Design review: a minibinder against the transcriptional activator HcaR

The target is HcaR, the Hca operon transcriptional activator from Actinomycetes, a member of the LysR family of bacterial regulators. The chain used may be only one domain of it. The binder is a 93-residue minibinder with helices at its start and a four-stranded sheet after them. Everything said here about structure and binding comes from computational prediction, not from measurement.

Target sequence: METRELRYFVAVAEELHFGRAAERLGIAQPPLSRTITQLERRLGVALLERTSRKVSLTEAGSVLLDEGRAILGALAAAERRTQGAATSRPSLVLATKAGASGELVAKLLDAYAAEEGAVTVELLLCERQPQRTLHDGEADVALLHLPFDSIAGLDTEILHTEGQIAILPTSHPLAAKPHVRMAEVCSLPELPIARWPGPGGVYPEGAGAEVRSQTQLFQLIALGRTTVVMPESCRANLLEGLAAVPVLDAPAVTTVIAWPPHSRSRALADLIRVATRL

Starting binder sequence: MEEVRKLLKELKELSEDGDYSEDELFEIIEEIYEKIKDDMSSDQFMQRLDIGDDFLSLVFVYDPEDGVWHAFLYFHAGDFYFRLFYFEIVPRN

The predicted pose of the binder on its target:
């Protein structure tokens, strides 16, 4: 099994779409599909199940995805360590979602910079799925949010847990309450829960506004068209005219610091130690 | 635990086909609850199934004021997609 075959398989397994995987890899789809078929024949197992509409992993495919992520991550880390030895400019790359955990990131980096032997920490701001940057070797460490992000194949430490808030116009009667329940938020015919796009840009059924960004969402809420339940820390991003009301029975959101298994970086270990002591 | 894992897989497969009702989801979620309820040791308990980049998170949150569990079902499939389903489970005596 060659690293190119593994890289192609991991891309398809992560995208579950040959066209998107081919675009991500910068290749045409026919050679991608052929490489996956040849890999399956060489291994003697099916890695993917394909229908006219979707691609999914077999059990063997799930095993190879996990193992493949670890191998490719180790390869990328070895390349970075080799390059770092030549340039003598050690650094860590921390991945996080844009617009999330900004206060925590600032606090973490300030505390880490005070440590003896601290190296430069570069931020990689992700629009989606920061855990992919760990598997691809683009980042050394990431902040992830359960239950919304996957931690499959990663080592983690819990940093903190927070509740969720309903975002409402300040004029709404619920905005004056000290807290609400999910049933109260979900039963507002005048402010249906906003809908985010699914795979291929398809929105789920519902009465709520179709949204593509937090900025659009907050504007629609201010216009009295929709509402949302989201982590408490998003309160820092609110526009004027919006209120945040705790939702007592919403699931807690847990921020974890995550990294590839078998990392041997002393700088990473120090960063994680600092993170767990905040 | 094998039974719970099979039910989680059923739940994910049902959601992926896009041909489901909330009642069908609830029946599976209630069965999962019944199998794990004696092992729930905190006011919040999560079951998780990861397959490739897709995952399902089923989170139970206890409400002591009403004496019920709230079940939250999250799906993430591909880019930015997740769906929140919300159910209430009244414990049986």
């Amino acid at each position: 099994m060659e690293t190119r075959e593994l890289r192609y398989f991991v891309a398809v397994a992560e995208e579950l779409h040959f066209g998107r995987a081919a675009e991500r890899l910068g290749i045409a789809q026919p050679p991608l599909s052929r490489t996956i078929t040849q890999l399956e024949r060489r291994l003697g197992v099916a890695l993917l199940e394909r229908t006219s509409r979707k691609v999914s992993l077999t059990e063997a495919g799930s095993v190879l995805l996990d193992e493949g992520r670890a191998i490719l991550g180790a390869l990328a880390a070895a390349e970075r360590r080799t390059q770092g030895a030549a340039t003598s400019r050690p650094s860590l790359v921390l991945a996080t979602k844009a617009g999330a955990s900004g206060e925590l990131v600032a606090k973490l980096l300030d505390a880490y910079a005070a440590e003896e032997g601290a190296v430069t920490v570069e931020l990689l701001l992700c629009e989606r799925q920061p855990q992919r940057t760990l598997h691809d070797g683009e980042a050394d460490v990431a902040l992830l949010h359960l239950p919304f992000d996957s931690i499959a194949g990663l080592d983690t430490e819990i940093l903190h847990t927070e509740g969720q808030i309903a975002i409402l116009p300040t004029s709404h009667p619920l905005a004056a309450k000290p807290h609400v329940r999910m049933a109260e938020v979900c039963s507002l015919p005048e402010l249906p829960i906003a809908r985010w796009p699914g795979p291929g840009g398809v929105y789920p059924e519902g009465a709520g506004a179709e949204v593509r960004s937090q900025t659009q969402l907050f504007q629609l809420i201010a216009l009295g068209r929709t509402t949302v339940v989201m982590p408490e820390s998003c309160r820092a991003n609110l526009l004027e005219g919006l209120a945040a009301v705790p939702v007592l029975d919403a699931p807690a959101v847990t921020t974890v610091i995550a990294w590839p298994p078998h990392s041997r970086s002393r700088a990473l270990a120090d960063l994680i130690r600092v993170a767990t002591r905040l | 635990m094998e039974e719970v894992r099979k039910l989680l897989k059923e739940l994910k497969e049902l959601s992926e086909d896009g041909d489901y009702s909330e009642d069908e989801l609830f029946e599976i979620i209630e069965e999962i609850y019944e199998k794990i309820k004696d092992d729930m040791s905190s006011d919040q308990f999560m079951q998780r199934l990861d397959i490739g980049d897709d995952f399902l998170s089923l989170v139970f949150v206890y409400d002591p004021e009403d004496g019920v569990w709230h079940a939250f079902l999250y799906f993430h499939a591909g880019d930015f997609y997740f769906r929140l389903f919300y159910f209430e489970i009244v414990p049986r005596n």

The site on the target is mostly loop, rich in proline. Target Pro147 to Ser150 and Pro251 to Ala252 face the middle of the binder's sheet, target Met182 lies near one edge, and target Pro197 and Pro204 lie near another part of strand 4. Target arginines 69, 132 and 181 add positive charge, met in the starting model by binder Asp53, Asp63, Glu65 and Asp66. Each mutant below is compared with the parent, meaning the best design up to that point.

1. The first mutant was p.Glu16Asn/p.Arg48Val. Glu16, in helix 1, had no steady target contact; Arg48, in strand 1, hydrogen-bonded through its side chain to the backbone of target Asp149. The variant was predicted to bind the target worse, and the starting design remained the parent. The model did not place the mutant reliably, so no new contacts can be read. Valine cannot make a side-chain hydrogen bond, which may have contributed.

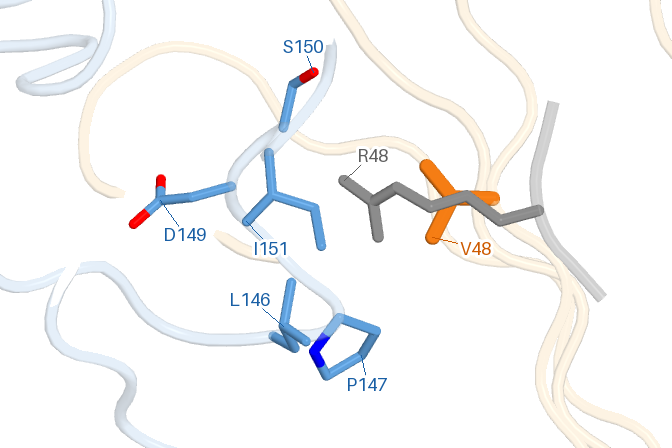
Close-up of p.Arg48Val laid onto the earlier pose, with the old side chain gray, the new one orange, and target Leu146, Pro147, Asp149, Ser150 and Ile151 blue. In every panel, a dashed line is a polar contact in that particular model; only those that persist from model to model count as bonds in the text.

2. Next came p.His70Asn/p.Phe72Met, both in strand 3. His70 packed against target Asp249, and Phe72 against target Met182 and Pro251. For this binder, the pair was predicted to hinder binding severely, and the parent was kept. With no dependable pose, the contacts do not show which replacement mattered; losing the aromatic ring of Phe72 is one plausible cause.

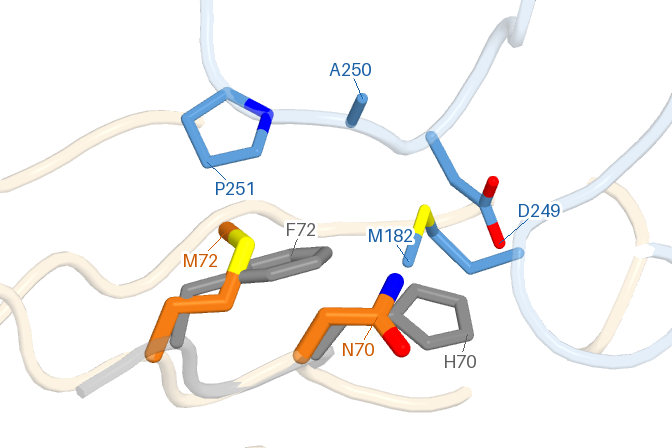
Close-up of p.Phe72Met and p.His70Asn laid onto the earlier pose, with target Met182, Asp249, Ala250 and Pro251.

3. The mutant p.Tyr81Asn/p.Tyr86Trp changed two strand 4 residues. Tyr81 packed on target Pro197 and Pro204, and Tyr86 on target Met182. The binding call was improved relative to the parent, by a plain predicted margin, and this mutant became the new parent. Asn81 made only light contact with target Arg128, Trp196, Pro197 and Gly198, while Trp86 reached both Met182 and Ala183. The larger aromatic surface of tryptophan probably helped, though the two replacements were not separated.

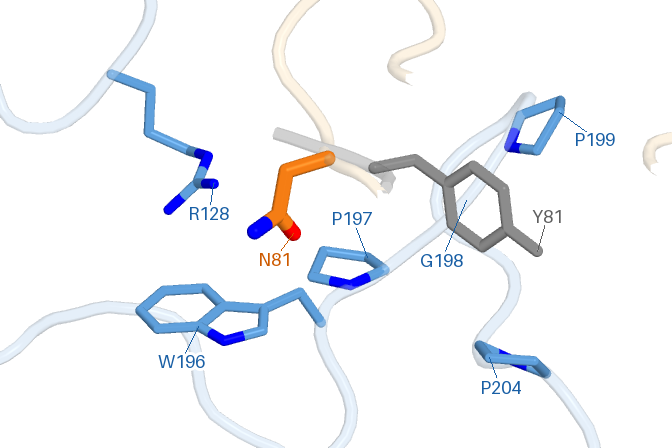
Close-up of p.Tyr81Asn, with target Arg128, Trp196, Pro197, Gly198, Pro199 and Pro204.

4. In p.Glu16Lys/p.His70Ala, the replaced Glu16 had come to rest on target Pro199, and His70 still packed on target Asp249. Predicted target binding diminished greatly, so the parent stood. The mutant's pose was too uncertain to give contacts. Alanine is much smaller than histidine and would offer Asp249 little, but the reversed charge at position 16 could equally be involved.

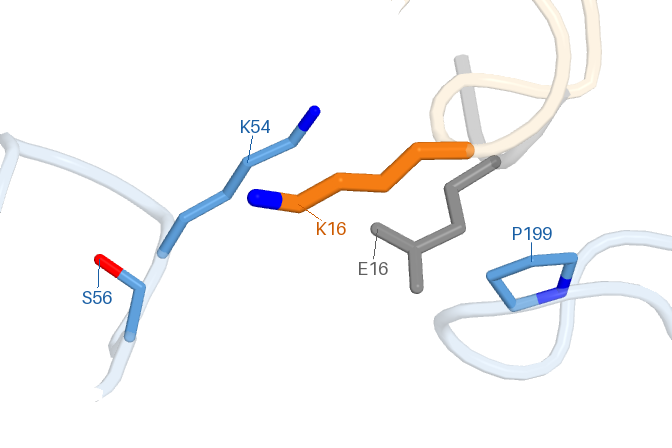
Close-up of p.Glu16Lys, with target Lys54, Ser56 and Pro199.

5. The mutant p.Arg48Leu/p.Phe80Tyr returned to strand 1 and to the loop before strand 4. In this parent Arg48 packed on target Ile151, and Phe80 on target Pro197. The pair left the binder's predicted hold on the target far looser, and it was not carried forward. No trustworthy interface was modelled. Leucine, like valine, lacks a polar side chain at position 48, but the tyrosine may also have contributed.

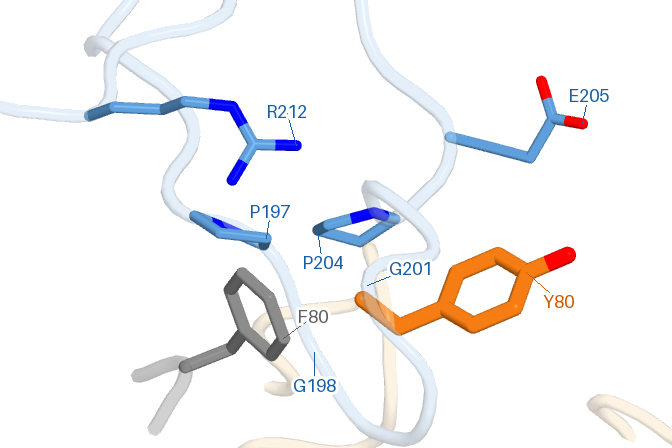
Close-up of p.Phe80Tyr laid onto the earlier pose, with target Pro197, Gly198, Gly201, Pro204, Glu205 and Arg212.

6. Two strand 4 aromatics were replaced in p.Phe82Ile/p.Trp86Val. Phe82 packed on target Phe148, and Trp86 on target Met182 and Ala183. Taken on its own, this double replacement appeared to disfavor binding strongly in the predictions, and the parent was retained. The contacts could not be resolved. Both new side chains are smaller and lack a ring, so lost aromatic packing is the likely reason.

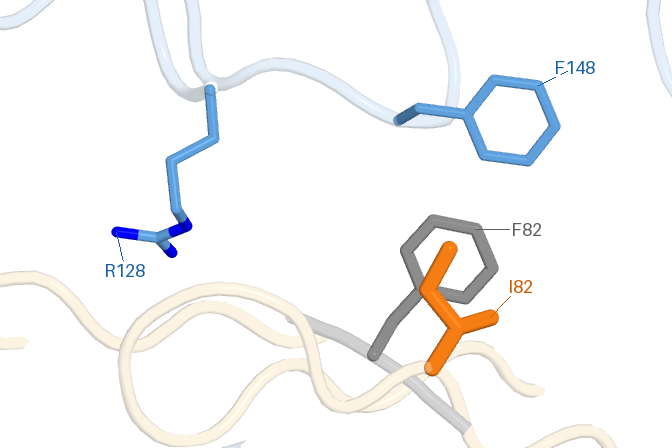
Close-up of p.Phe82Ile, with target Arg128 and Phe148.

7. The mutant p.Ser57Ala/p.Tyr74Arg altered the middle of the sheet. Ser57 packed on target Pro147 and hydrogen-bonded to its backbone; Tyr74 packed on target Pro147, Phe148 and Pro251. The variant was predicted to bind the target far worse, leaving the parent in place. No settled pose emerged. Alanine cannot supply the serine's side-chain hydrogen bond, and arginine puts charge among nonpolar residues; either or both could be to blame.

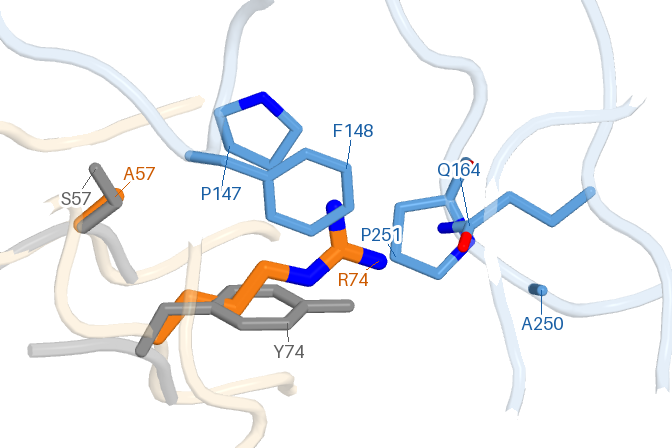
Close-up of p.Tyr74Arg and p.Ser57Ala laid onto the earlier pose, with target Pro147, Phe148, Gln164, Ala250 and Pro251.

8. In p.Val59Tyr/p.Leu84Lys, Val59 of strand 2 packed on target Pro147 and Pro251, while Leu84 of strand 4 had no steady target contact. For this binder, the pair was predicted to hinder binding by a large margin, and the parent was unchanged. Without a reliable pose the cause stays open. Tyrosine is much bulkier than valine and may not have fitted between the two prolines.

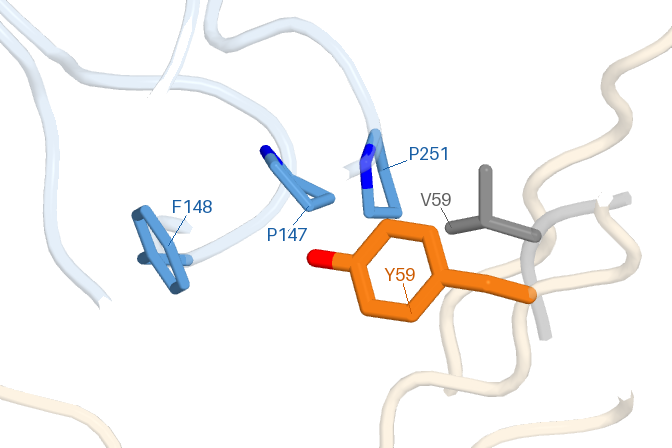
Close-up of p.Val59Tyr, with target Pro147, Phe148 and Pro251.

9. The mutant p.Glu16Pro/p.Gln44Arg paired helix 1 with strand 1. Glu16 packed on target Pro199; Gln44 packed on target Pro251 and Ala252 and hydrogen-bonded to the backbone of Ala252. The binding call was heavily weakened relative to the parent, which was kept. No contacts could be assigned. Proline commonly disrupts helices, so the binder's own fold may have suffered, but the arginine cannot be cleared.

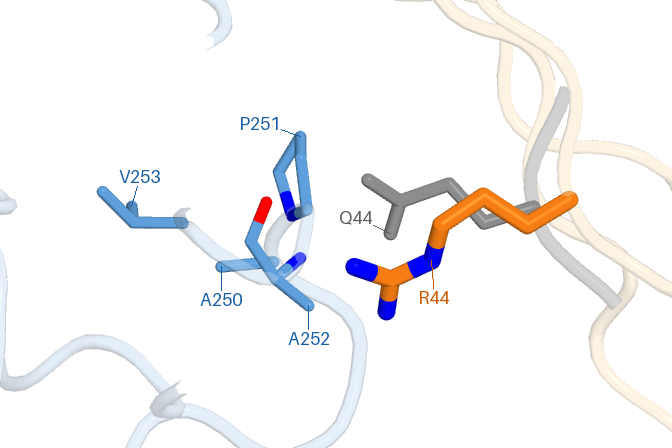
Close-up of p.Gln44Arg laid onto the earlier pose, with target Ala250, Pro251, Ala252 and Val253.

10. The strand 4 mutant p.Arg83Asn/p.Leu84Met replaced Arg83, in slight contact with target Pro204, and Leu84, which had no steady contact. Predicted target binding was enhanced, plainly, and this mutant became the parent. Asn83 hydrogen-bonded to the backbone of target Trp196 and packed on Trp196 and Pro204; Met84 packed on target Met182. Binder Tyr20 also gained Pro204, and Trp86 gained Cys186. These added contacts fit the result without dividing the credit.

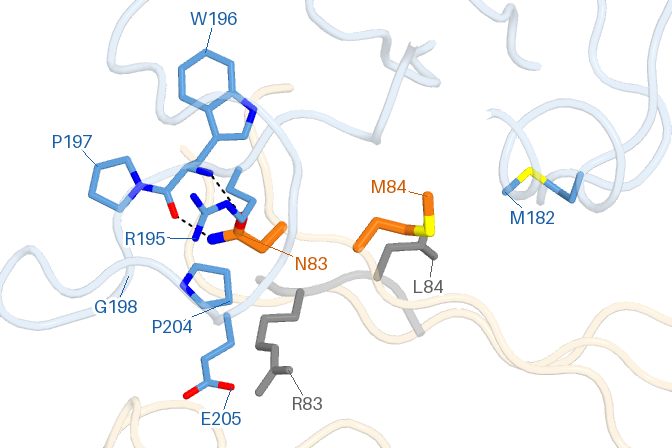
Close-up of p.Arg83Asn and p.Leu84Met, with target Met182, Arg195, Trp196, Pro197, Gly198, Pro204 and Glu205.

11. With p.Gln44Glu/p.Ser57Arg, two side chains that hydrogen-bonded to the target's backbone were replaced: Gln44 at Ala252 and Ser57 at Pro147. The pair left the predicted hold on the target far looser than the parent's, and the parent stayed. The pose was again unreliable. Both replacements introduce charge beside largely nonpolar target residues, a likely but unproven cause.

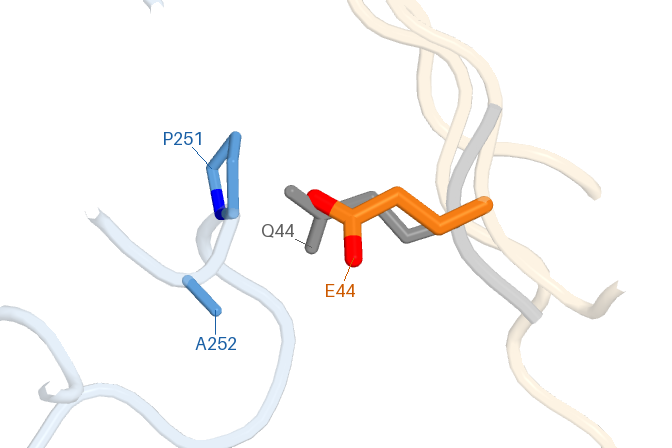
Close-up of p.Gln44Glu laid onto the earlier pose, with target Pro251 and Ala252.

12. The mutant p.Ser15Tyr/p.Arg48Gln replaced Ser15 of helix 1, which had no steady contact, and Arg48, whose side chain hydrogen-bonded to the backbone of target Pro147 and Asp149. Taken on its own, the pair appeared to favor binding strongly in the predictions, and it became the parent. Tyr15 packed on target Pro199. Gln48 kept both hydrogen bonds and packed on Ser150, so an uncharged polar side chain seems to suit this position. Elsewhere, Gly52 and Asp79 gained backbone hydrogen bonds to target Arg132 and Glu127, while Asp50 lost its bond to Ser150.

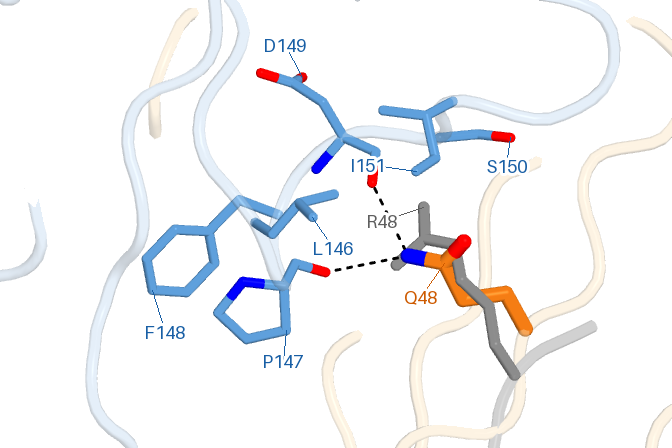
Close-up of p.Arg48Gln, with target Leu146, Pro147, Phe148, Asp149, Ser150 and Ile151.

13. In p.Phe72Ile/p.Ala77Asn, Phe72 packed on target Met182, Ala250 and Pro251, and Ala77 on target Trp196. The variant was predicted to bind the target worse, and was dropped. Ile72 kept only Pro251, while Asn77 exchanged its packing for a hydrogen bond to the backbone of Pro197. Binder Asn81 lost its hydrogen bond to target Gln214. Reduced packing may explain the drop, but the pair does not say at which position.

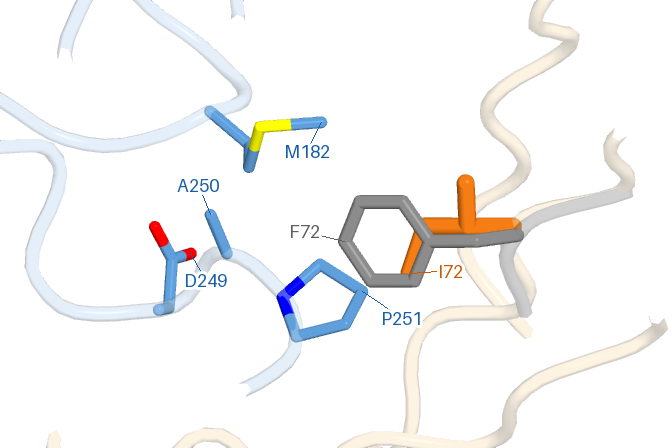
Close-up of p.Phe72Ile, with target Met182, Asp249, Ala250 and Pro251.

14. The mutant p.Gln44Met/p.Asp53Glu replaced Gln44, with its packing and hydrogen bond at target Pro251 and Ala252, and Asp53, in slight contact with target Glu14, Arg128 and Arg132. For this binder, the pair was predicted to be binding-neutral, so the parent was kept. Met44 packed on Pro147, Pro251 and Ala252, and Glu53 formed a salt bridge with Arg128. Added nonpolar packing may have offset the lost hydrogen bond.

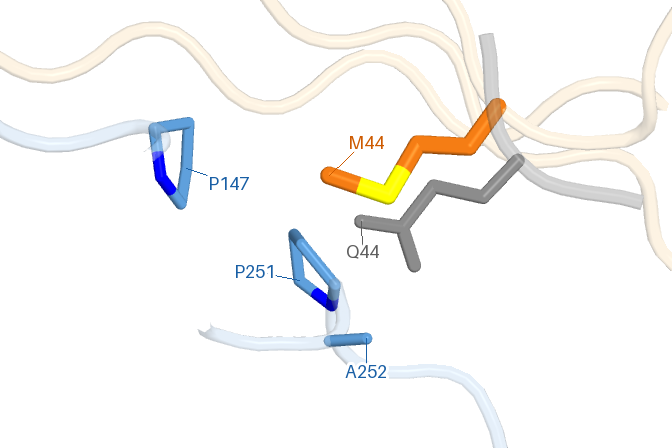
Close-up of p.Gln44Met, with target Pro147, Pro251 and Ala252.

15. In p.Tyr15Gln/p.Phe72Ile, Tyr15 packed on target Pro199, and Phe72 on Met182, Ala250 and Pro251. The binding call was unchanged relative to the parent, which was retained. Gln15 still packed on Pro199, while Ile72 again kept only Pro251. Asp50 regained its hydrogen bond to Ser150, and Met84 reached Val229. Such gains may have balanced the losses; an aromatic ring at position 15 does not look essential.

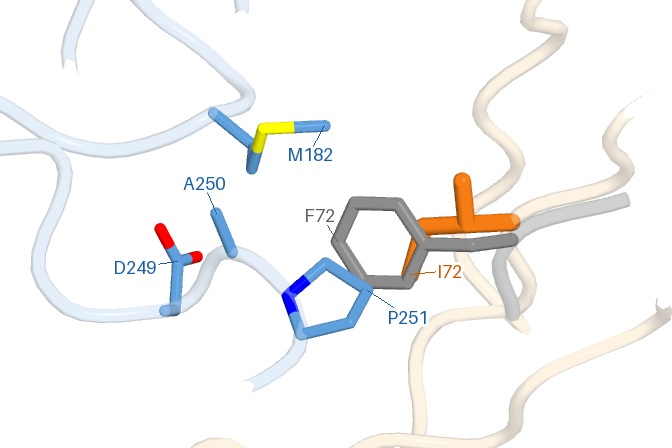
Close-up of p.Phe72Ile, with target Met182, Asp249, Ala250 and Pro251.

16. The mutant p.Phe55Ile/p.Phe80Gly removed two aromatics. Phe55 packed on target Gln129, Phe148, Asp149 and Ser150; Phe80 packed on Lys97, His145, Phe148, Pro231 and Cys234. Predicted target binding was preserved, and the parent remained. Ile55 kept only Gln129 and Ser150, and Gly80 little beyond a brush with Lys97. New backbone hydrogen bonds from Gly52 and Asp53 to Gln129, and an Asp54 salt bridge with Arg128, may have compensated.

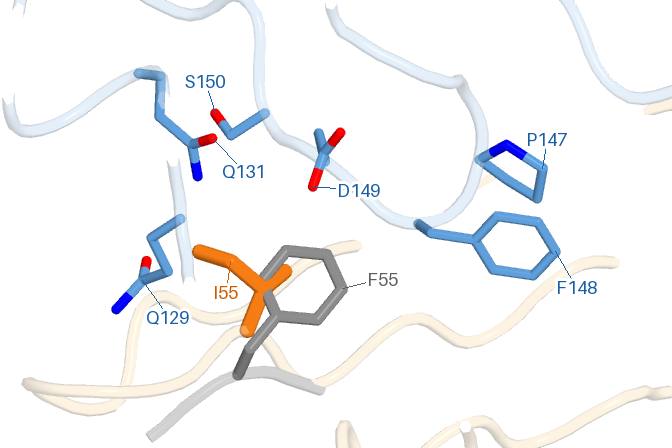
Close-up of p.Phe55Ile, with target Gln129, Gln131, Pro147, Phe148, Asp149 and Ser150.

17. Last came p.Glu2Asp/p.Gln44Arg. Glu2 had no steady target contact; Gln44 held Pro251 and Ala252 as before. The pair left the predicted hold on the target looser than the parent's, and was not adopted. Asp2 remained without contact, while Arg44 kept its hydrogen bond to the backbone of Ala252 but no longer packed on Pro251. That loss is the likelier cause, though the pair was not separated.

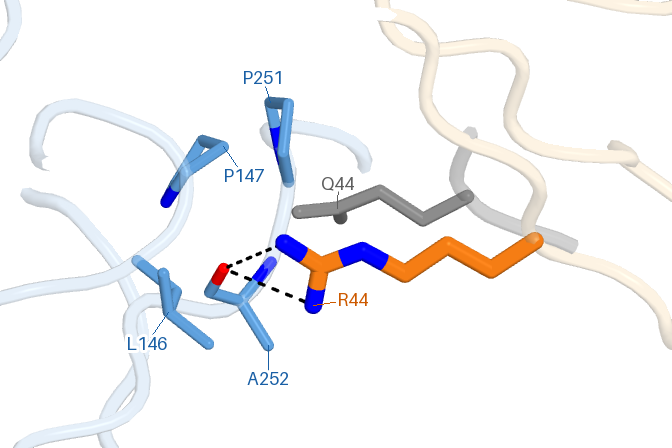
Close-up of p.Gln44Arg, with target Leu146, Pro147, Pro251 and Ala252.

The best design overall was the mutant from trial 12, predicted to bind far better than the starting design. It carries p.Ser15Tyr/p.Arg48Gln/p.Tyr81Asn/p.Arg83Asn/p.Leu84Met/p.Tyr86Trp.

Final binder sequence: MEEVRKLLKELKELYEDGDYSEDELFEIIEEIYEKIKDDMSSDQFMQQLDIGDDFLSLVFVYDPEDGVWHAFLYFHAGDFNFNMFWFEIVPRN

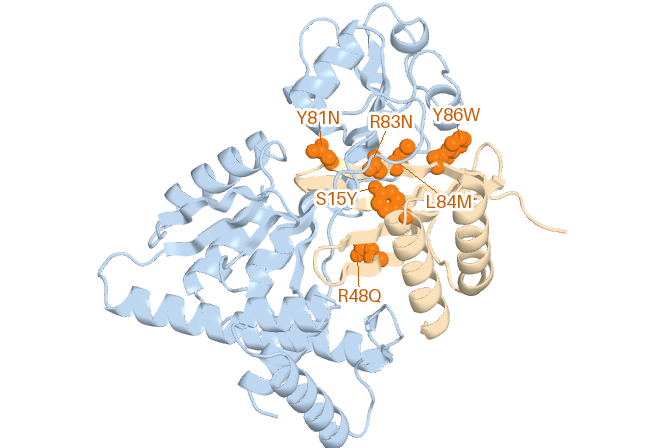
The whole final complex, with the target pale blue, the binder pale orange, and side chains that differ from the start shown as orange spheres.

What this target wants from a binder, as far as the predictions go, is a sheet that covers its proline-rich loops with nonpolar side chains and reaches their backbone with small or uncharged polar ones. At position 48 they favor glutamine over arginine, valine or leucine. At position 44, glutamine or methionine is favored; arginine fell behind twice and glutamate once, always in pairs. Ser57 is best kept, since both mutants that changed it fared far worse.

Around target Met182, the predictions favor tryptophan at position 86 and methionine at 84; valine and lysine there belonged to failing pairs. Asparagine at 83 suits target Trp196, and asparagine at 81 is compatible with a strong design. Tyr74, Phe82 and Val59 are worth preserving, though each was tested only once and in company. Phe72 is the safer choice, but isoleucine was tolerated in one pair. Phe55 and Phe80 looked replaceable together in the final background, despite their many contacts.

At the helix, tyrosine at 15 is favored over serine, with glutamine a possible alternative. Changes at Glu16 and His70 always accompanied losses, so both are best left alone until tested singly. Asp63 and Glu65, paired with target Arg181, were never varied; keeping their negative charge is sensible but untested. Above all, the predictions advise against placing new charge against target Pro147 and Pro251, or trimming the aromatic side chain beside Met182.